# A nanobody interface with a RelE/ParE family toxin

The starting design was a 125-residue nanobody that lay, mainly through CDR3, across a strand and a helix of its target, a RelE/ParE family toxin from a type II toxin-antitoxin system of Pseudomonadota. All structures and outcomes here are model predictions, untested by experiment.

Target sequence: MNAQHAHKLKLILSAMHVAEQADDLRAPASWRLHTLSGRYVGYWSLTVNGNWRVIFKFVGNDIELVDYLDYH

Starting design: EVQLVESGGGLVEAGGSLRLSCVASGLVSIIKTQAWFRQVPGQEREFVSHIRTRDGATYYADSVKGRFTISRDNAKNAMYLQMNELKPDDTAVYYCAATSVYLANGVHPDLYQFWGQGTQVTVSS

Structure prediction before any mutation:
Amino acid sequence: MNAQHAHKLKLILSAMHVAEQADDLRAPASWRLHTLSGRYVGYWSLTVNGNWRVIFKFVGNDIELVDYLDYH
Amino acid sequence: EVQLVESGGGLVEAGGSLRLSCVASGLVSIIKTQAWFRQVPGQEREFVSHIRTRDGATYYADSVKGRFTISRDNAKNAMYLQMNELKPDDTAVYYCAATSVYLANGVHPDLYQFWGQGTQVTVSS
Repeated sequence: MNAQHAHKLKLILSAMHVAEQADDLRAPASWRLHTLSGRYVGYWSLTVNGNWRVIFKFVGNDIELVDYLDYH
Repeated sequence: EVQLVESGGGLVEAGGSLRLSCVASGLVSIIKTQAWFRQVPGQEREFVSHIRTRDGATYYADSVKGRFTISRDNAKNAMYLQMNELKPDDTAVYYCAATSVYLANGVHPDLYQFWGQGTQVTVSS
């Protein structure tokens, strides 16, 4: 894992730790926060770097990270 | 800000048992998921198991299901790995890891923010 990727992931995890709602994760725009659809209704996606995504949902006010994917 | 210290590694014959411990110190209240990983020289770290601090939910790699048990003592901020029916293939350095997010499928090491120094487990035939 290169240093820039690790740093970006660390920032995302820190933001997820304190987030209480989805709007807390809309900045920066590079994360491209969005909902997923179809059978994944209720899940959200953030872009870490390049093709890597974190997929998560809220359980109450807490975030549960359900997947971490290399989209390529 | 969070320190993790593993202990309990050693040499054991195949079929034997070991119990690993990981004690967390520092800002331990931020820890939401703790895990064990293992690494053989020349290979990537391999996920073994994780446990969530809020509900105690556990998750295991297929290669260790039924033989290894992860547990946690909240009062001591300690995590344990009970390893039974050990095989030579279990030989590795075992690492304690932790992260500040609840994980459902936390098999990727990049998800973990804090790491211990490792403890050697060697299983002889």

Residues are numbered sequentially along each chain, not by an antibody scheme. Binder Y102 and A104 formed backbone hydrogen bonds with L65 of the target strand, while R52 and R54 of CDR2 made salt bridges with target E64 and D62, respectively. On the helix, target H17 met binder I30 and S100, and target L13 met V101 and Q113. Binder H108, D110 and L111 gathered around target Y68.

Each variant carried one or two swaps in the template, the best binder so far, and replaced it only if predicted to be better.

## CDR3 along the target strand

The first variant, Y to W at position 102 with N to I at position 105, looked like a step backward in the model. W102 kept the backbone bond to target L65 and packed on E64 as well as D62, while position 105 stayed at the fringe. Binder H108 gained a hydrogen bond to the target's Y68 backbone, so the contacts did not explain the loss.

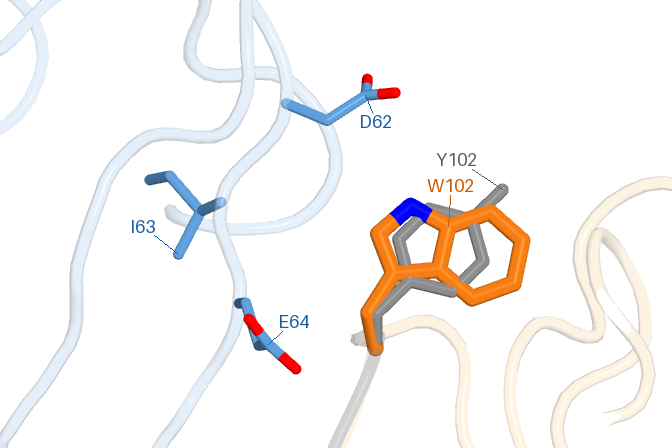
Y to W at position 102 near target D62, I63 and E64, with the old side chain gray, the new one orange and target residues blue. Throughout, dashed lines are the polar contacts of just the one model drawn; the text follows the consensus of the predictions, so the two can differ.

For D to Y at position 110 with Q to M at position 113, the predicted consequence for complex formation was a loss. Y110 left target Y68, reaching A6 and bonding to the M1 backbone, while M113 stayed on target L13. Leaving Y68 may have mattered, but neither swap was isolated.

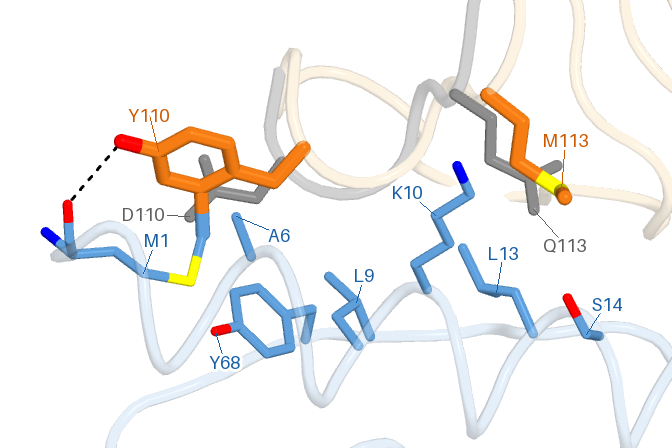
D to Y at position 110 and Q to M at position 113, near target M1, A6, L13 and Y68.

A to L at position 104 was flagged as a predicted loss of affinity. Leucine preserved the backbone bond to target L65 and the packing on V66, but gave up contact with E64. A branched, nonpolar side chain perhaps fitted poorly beside that carboxylate.

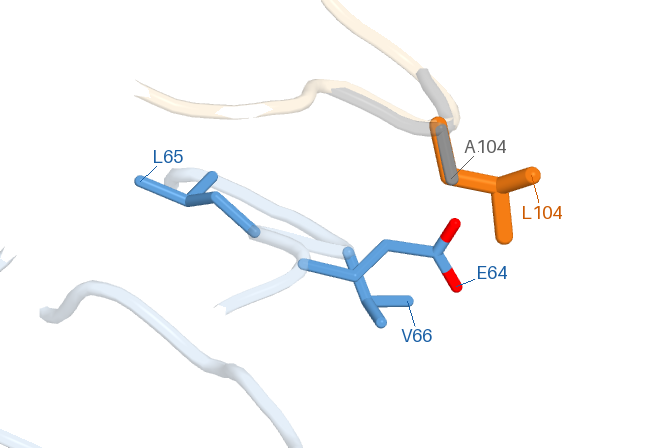
A to L at position 104, beside target E64, L65 and V66.

## Around target H17 and the acidic patch

With S to D at position 100 and D to E at position 110, the binder was predicted to bind far less tightly. S100 had hydrogen-bonded through its backbone to target H17, and D110 had rested on M1 and Y68. The variant could not be placed reliably. The new charge at position 100 was the more drastic change, and so a plausible cause.

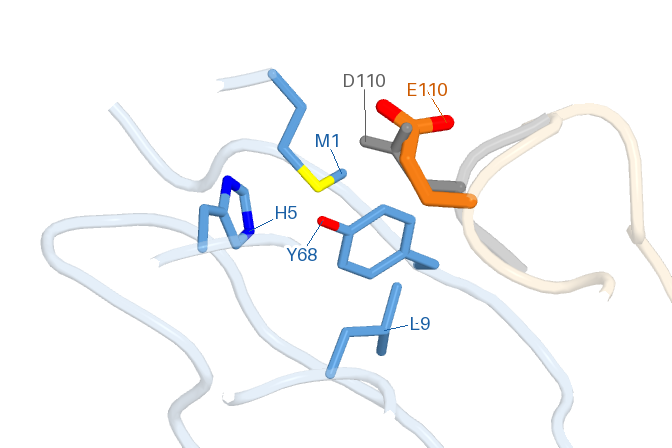
D to E at position 110, near target M1, H5, L9 and Y68.

The modelled interface for I to T at position 30 was about equal to the template's. Threonine lay against target H17 as isoleucine had, suggesting that this CDR1 contact need not be wholly hydrophobic.

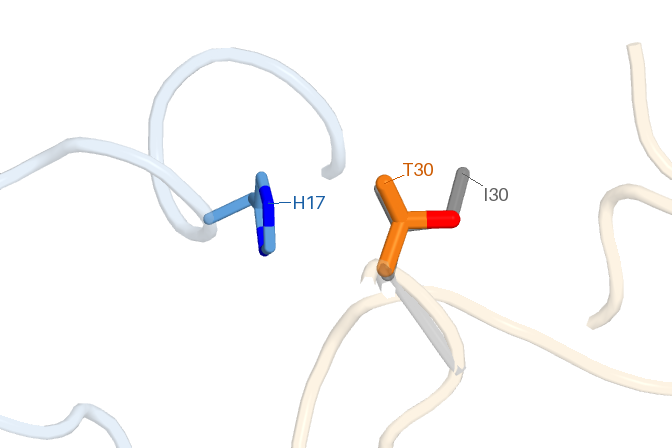
I to T at position 30, beside target H17.

After S to N at position 100 and A to W at position 104, the computed grip was tighter, and this variant became the template. N100 reproduced serine's contacts with target H17. W104 kept its hold on target L65 and V66, reached K57 and hydrogen-bonded to E64; unlike leucine, an indole offers both a broad face and a donor. Binder R54 and Y102 also engaged target E64, and N105 bonded to target D67. The contacts pointed toward tryptophan, although neither swap was tested alone.

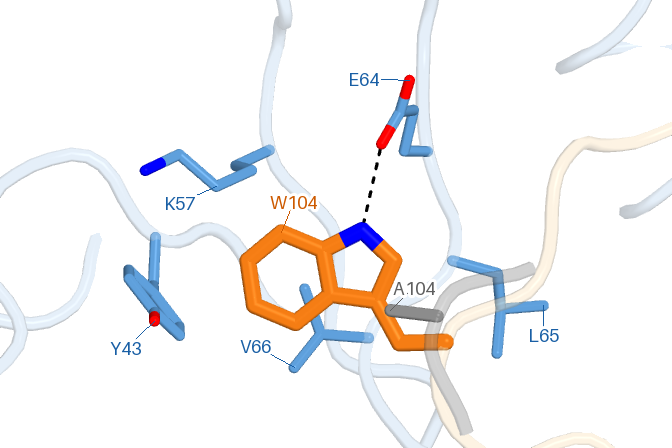
A to W at position 104, among target Y43, K57, E64 and V66.

R to K at position 54 with D to E at position 110 looked like an improvement in the model, and both were carried forward. K54 retained the salt bridges to target D62 and E64, and E110 still rested on target M1, leaving the gain unexplained. Tolerance of glutamate here strengthened the earlier suspicion of D100.

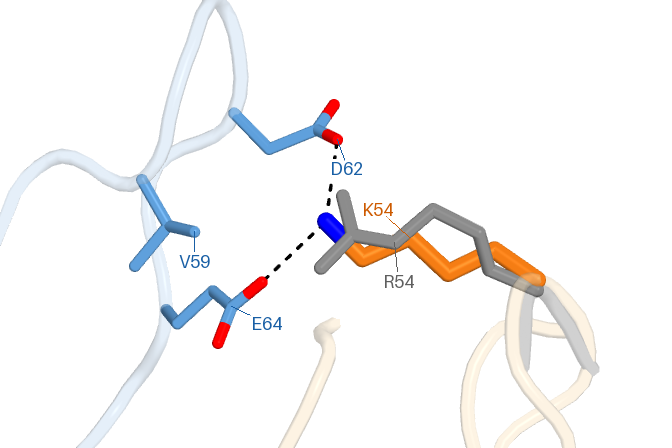
R to K at position 54, near target V59, D62 and E64.

I to L at position 30 made essentially no difference to predicted complex formation, and isoleucine stayed. Leucine also leaned on target H17, again suggesting a permissive site.

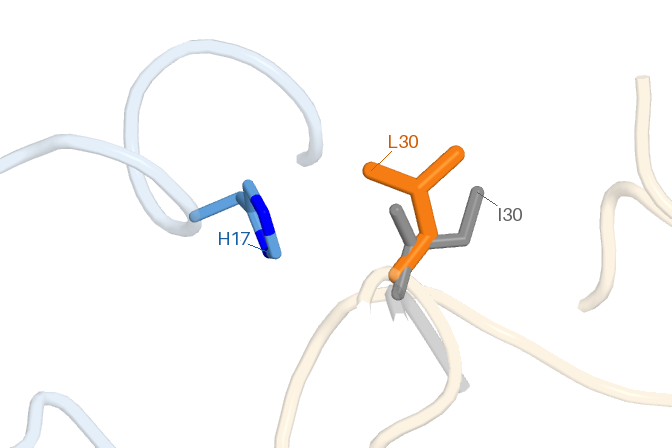
I to L at position 30, beside target H17.

## The central and outer contacts of CDR3

L to Y at position 103 raised a flag for a large predicted loss of affinity. Leucine had lain against target L65, whereas the variant had no dependable binding geometry. This nonpolar contact probably could not accommodate a larger, hydroxyl-bearing ring.

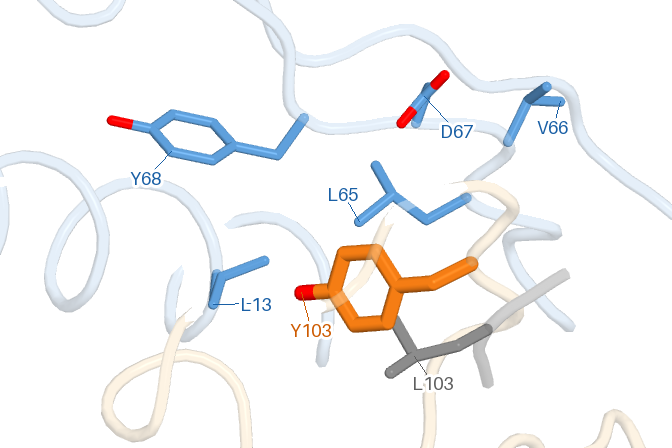
L to Y at position 103, near target L13, L65 and Y68.

With L to Y at position 111, the modelled binder appeared to bind much less tightly. Leucine had nestled against target L9 and Y68, and no trustworthy complex emerged with tyrosine, suggesting a site sensitive to shape.

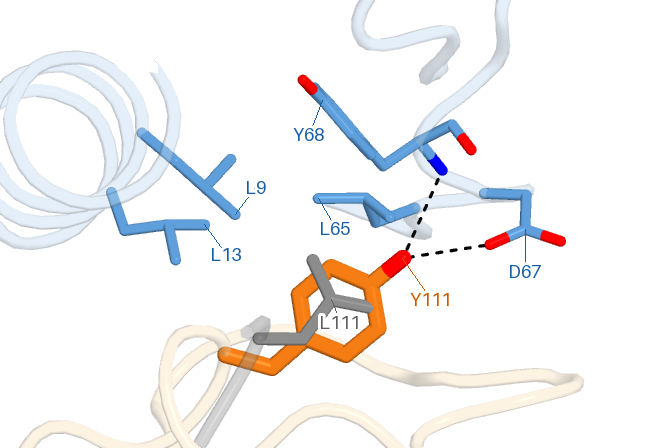
L to Y at position 111, near target L9, L13, L65 and Y68.

The predicted interface for Y to L at position 102 was far worse than the template's. Leucine still touched target D62 and E64 and even added a backbone bond to I63. However, binder K54 lost its salt bridge to E64, N100 its backbone bond to H17, and W104 its packing on K57. New contacts, including a salt bridge from binder K32 to target D62, evidently did not compensate. Tyrosine may have helped align the wider interface.

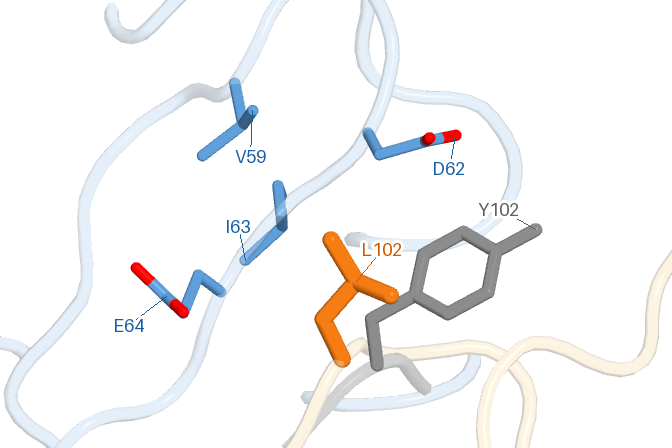
Y to L at position 102, near target V59, D62, I63 and E64.

N to F at position 105 with Q to Y at position 113 left the computed grip looser. F105 could not keep asparagine's hydrogen bond to target D67 and only grazed V66. Where Q113 had merely brushed target L13, Y113 bonded to S14 and the K10 backbone. The lost D67 bond may have outweighed these additions.

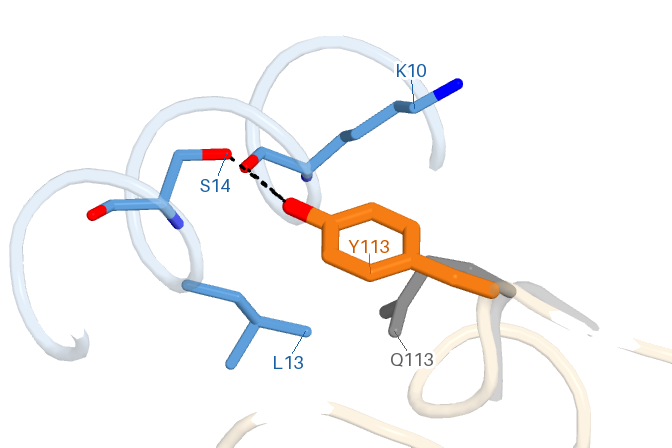
Q to Y at position 113, near target K10, L13 and S14.

## CDR1 and the neighbouring loops

K to R at position 32 looked like a step forward in the model and entered the template. Lysine had scarcely reached target H17, whereas arginine packed against it and hydrogen-bonded to both its side chain and its backbone. The longer reach and multiple donors of arginine probably allowed this.

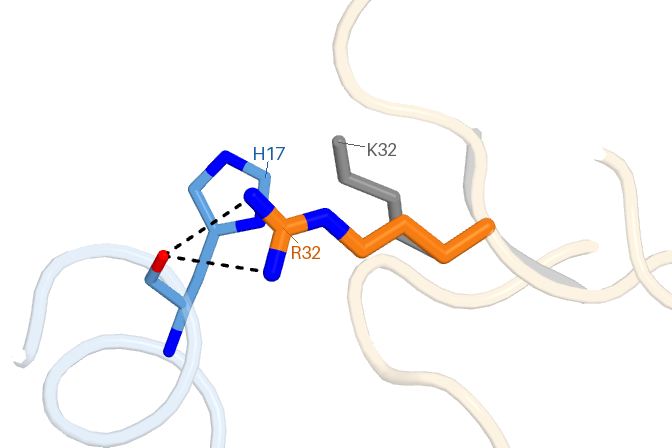
K to R at position 32, beside target H17.

For R to Q at position 32 with N to D at position 105, the predicted consequence was a large loss. The original residues had bonded to target H17 and D67, respectively, and the variant found no reliable placement. Glutamine may have been too short, and aspartate may have been repelled by D67.

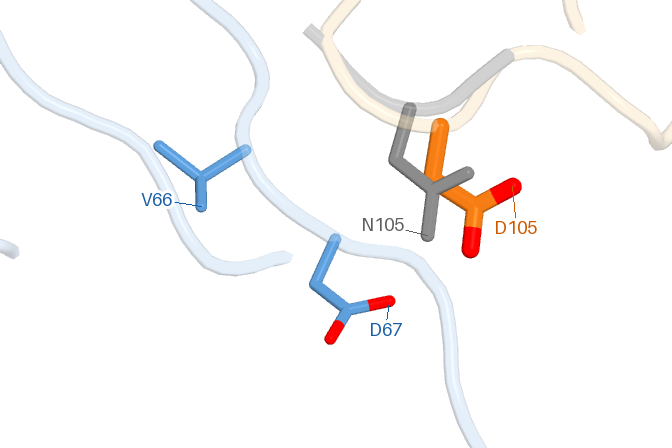
N to D at position 105, beside target V66 and D67.

N to S at position 100 with Y to F at position 102 was flagged for a steep fall in predicted affinity. Both positions kept their contacts, yet binder R32 lost its whole hold on target H17. Either the asparagine or the tyrosine hydroxyl may have supported that arrangement indirectly.

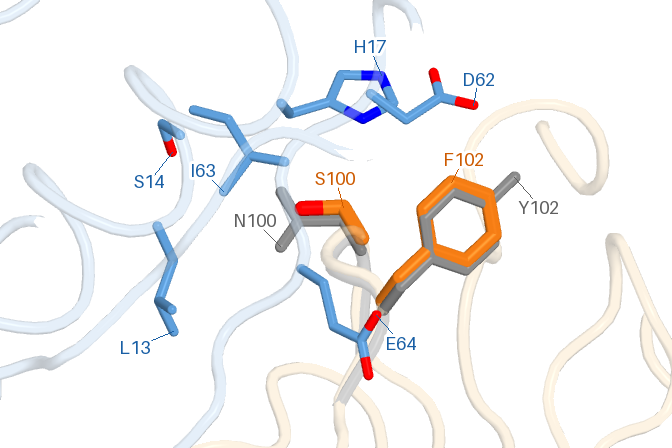
N to S at position 100 and Y to F at position 102, near target H17, D62 and E64.

With Y to K at position 102, the binder was expected to bind less tightly. Lysine turned packing on target D62 into a salt bridge, but binder R32 lost its hydrogen bonds to H17 and I30 lost its packing there. Binder D55 also came close to the like-charged target E64. The local gain apparently cost more elsewhere.

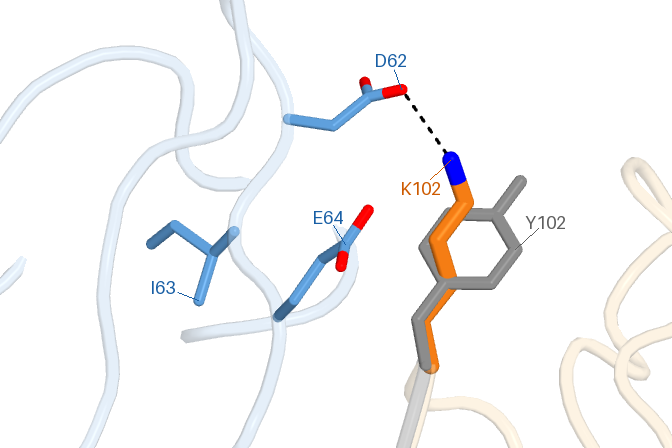
Y to K at position 102, near target D62, I63 and E64.

The modelled interface for T to F at position 99 with L to V at position 111 was far poorer than the template's. T99 had only skimmed target L13, while L111 had packed against L9 and Y68. No credible complex formed, perhaps because phenylalanine crowded the loop or valine underfilled leucine's site.

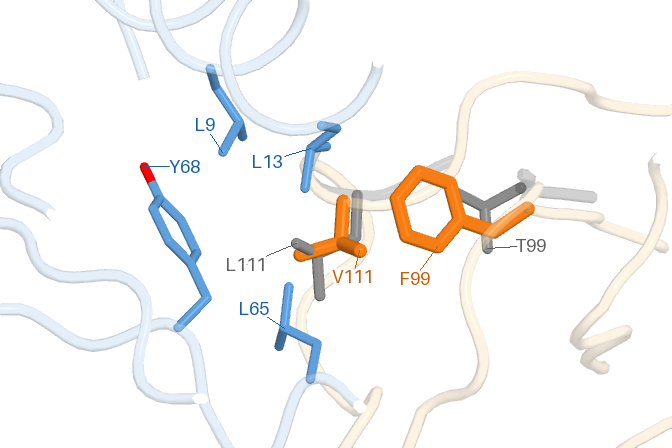
T to F at position 99 and L to V at position 111, near target L9, L13, L65 and Y68.

After I to S at position 30 and K to R at position 54, the predicted grip was looser. Serine nearly lost contact with target H17, and binder R32 lost its bond to that residue's backbone. R54 kept the salt bridges to target D62 and E64. Serine may have been too small, although the reversal at position 54 could also have contributed.

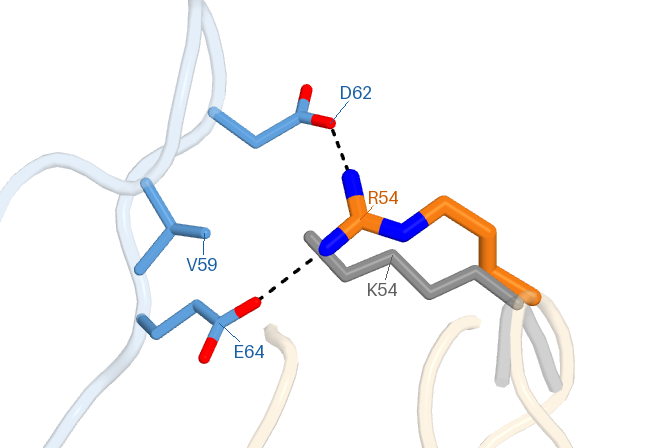
K to R at position 54, near target V59, D62 and E64.

## The interface as a whole

The best design, predicted to be far better than the start, combined K to R at position 32, R to K at position 54, S to N at position 100, A to W at position 104 and D to E at position 110.

Final design: EVQLVESGGGLVEAGGSLRLSCVASGLVSIIRTQAWFRQVPGQEREFVSHIRTKDGATYYADSVKGRFTISRDNAKNAMYLQMNELKPDDTAVYYCAATNVYLWNGVHPELYQFWGQGTQVTVSS

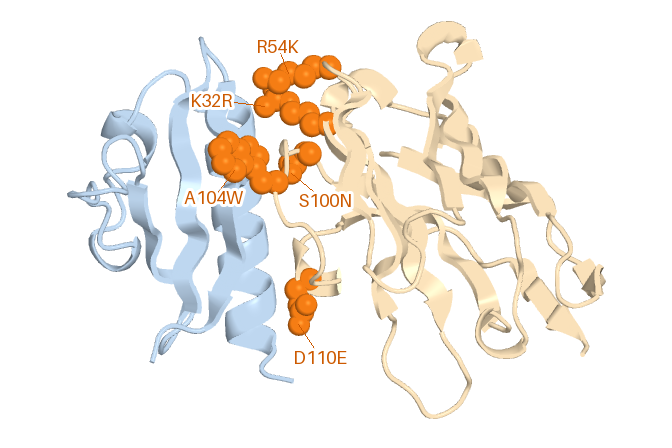
The final complex, with the target pale blue, the binder pale orange and side chains that differ from the start as orange spheres.

The predictions favored a CDR3 paired through its backbone with target L65, carrying tyrosine at 102, tryptophan at 104 and a neutral hydrogen-bond donor at 105 facing target D67. They favored leucines at 103 and 111 against the target's hydrophobic L9, L65 and Y68, and basic residues at 52 and 54 opposite D62 and E64. Target H17 was best served by arginine at 32, alongside asparagine at 100 and a medium-sized residue at 30.

They disfavored every tested replacement of binder Y102, tyrosine at 103 or 111, leucine at 104 and, less certainly, acidic residues at 100 or 105. Extra local contacts did not pay when established ones elsewhere were lost.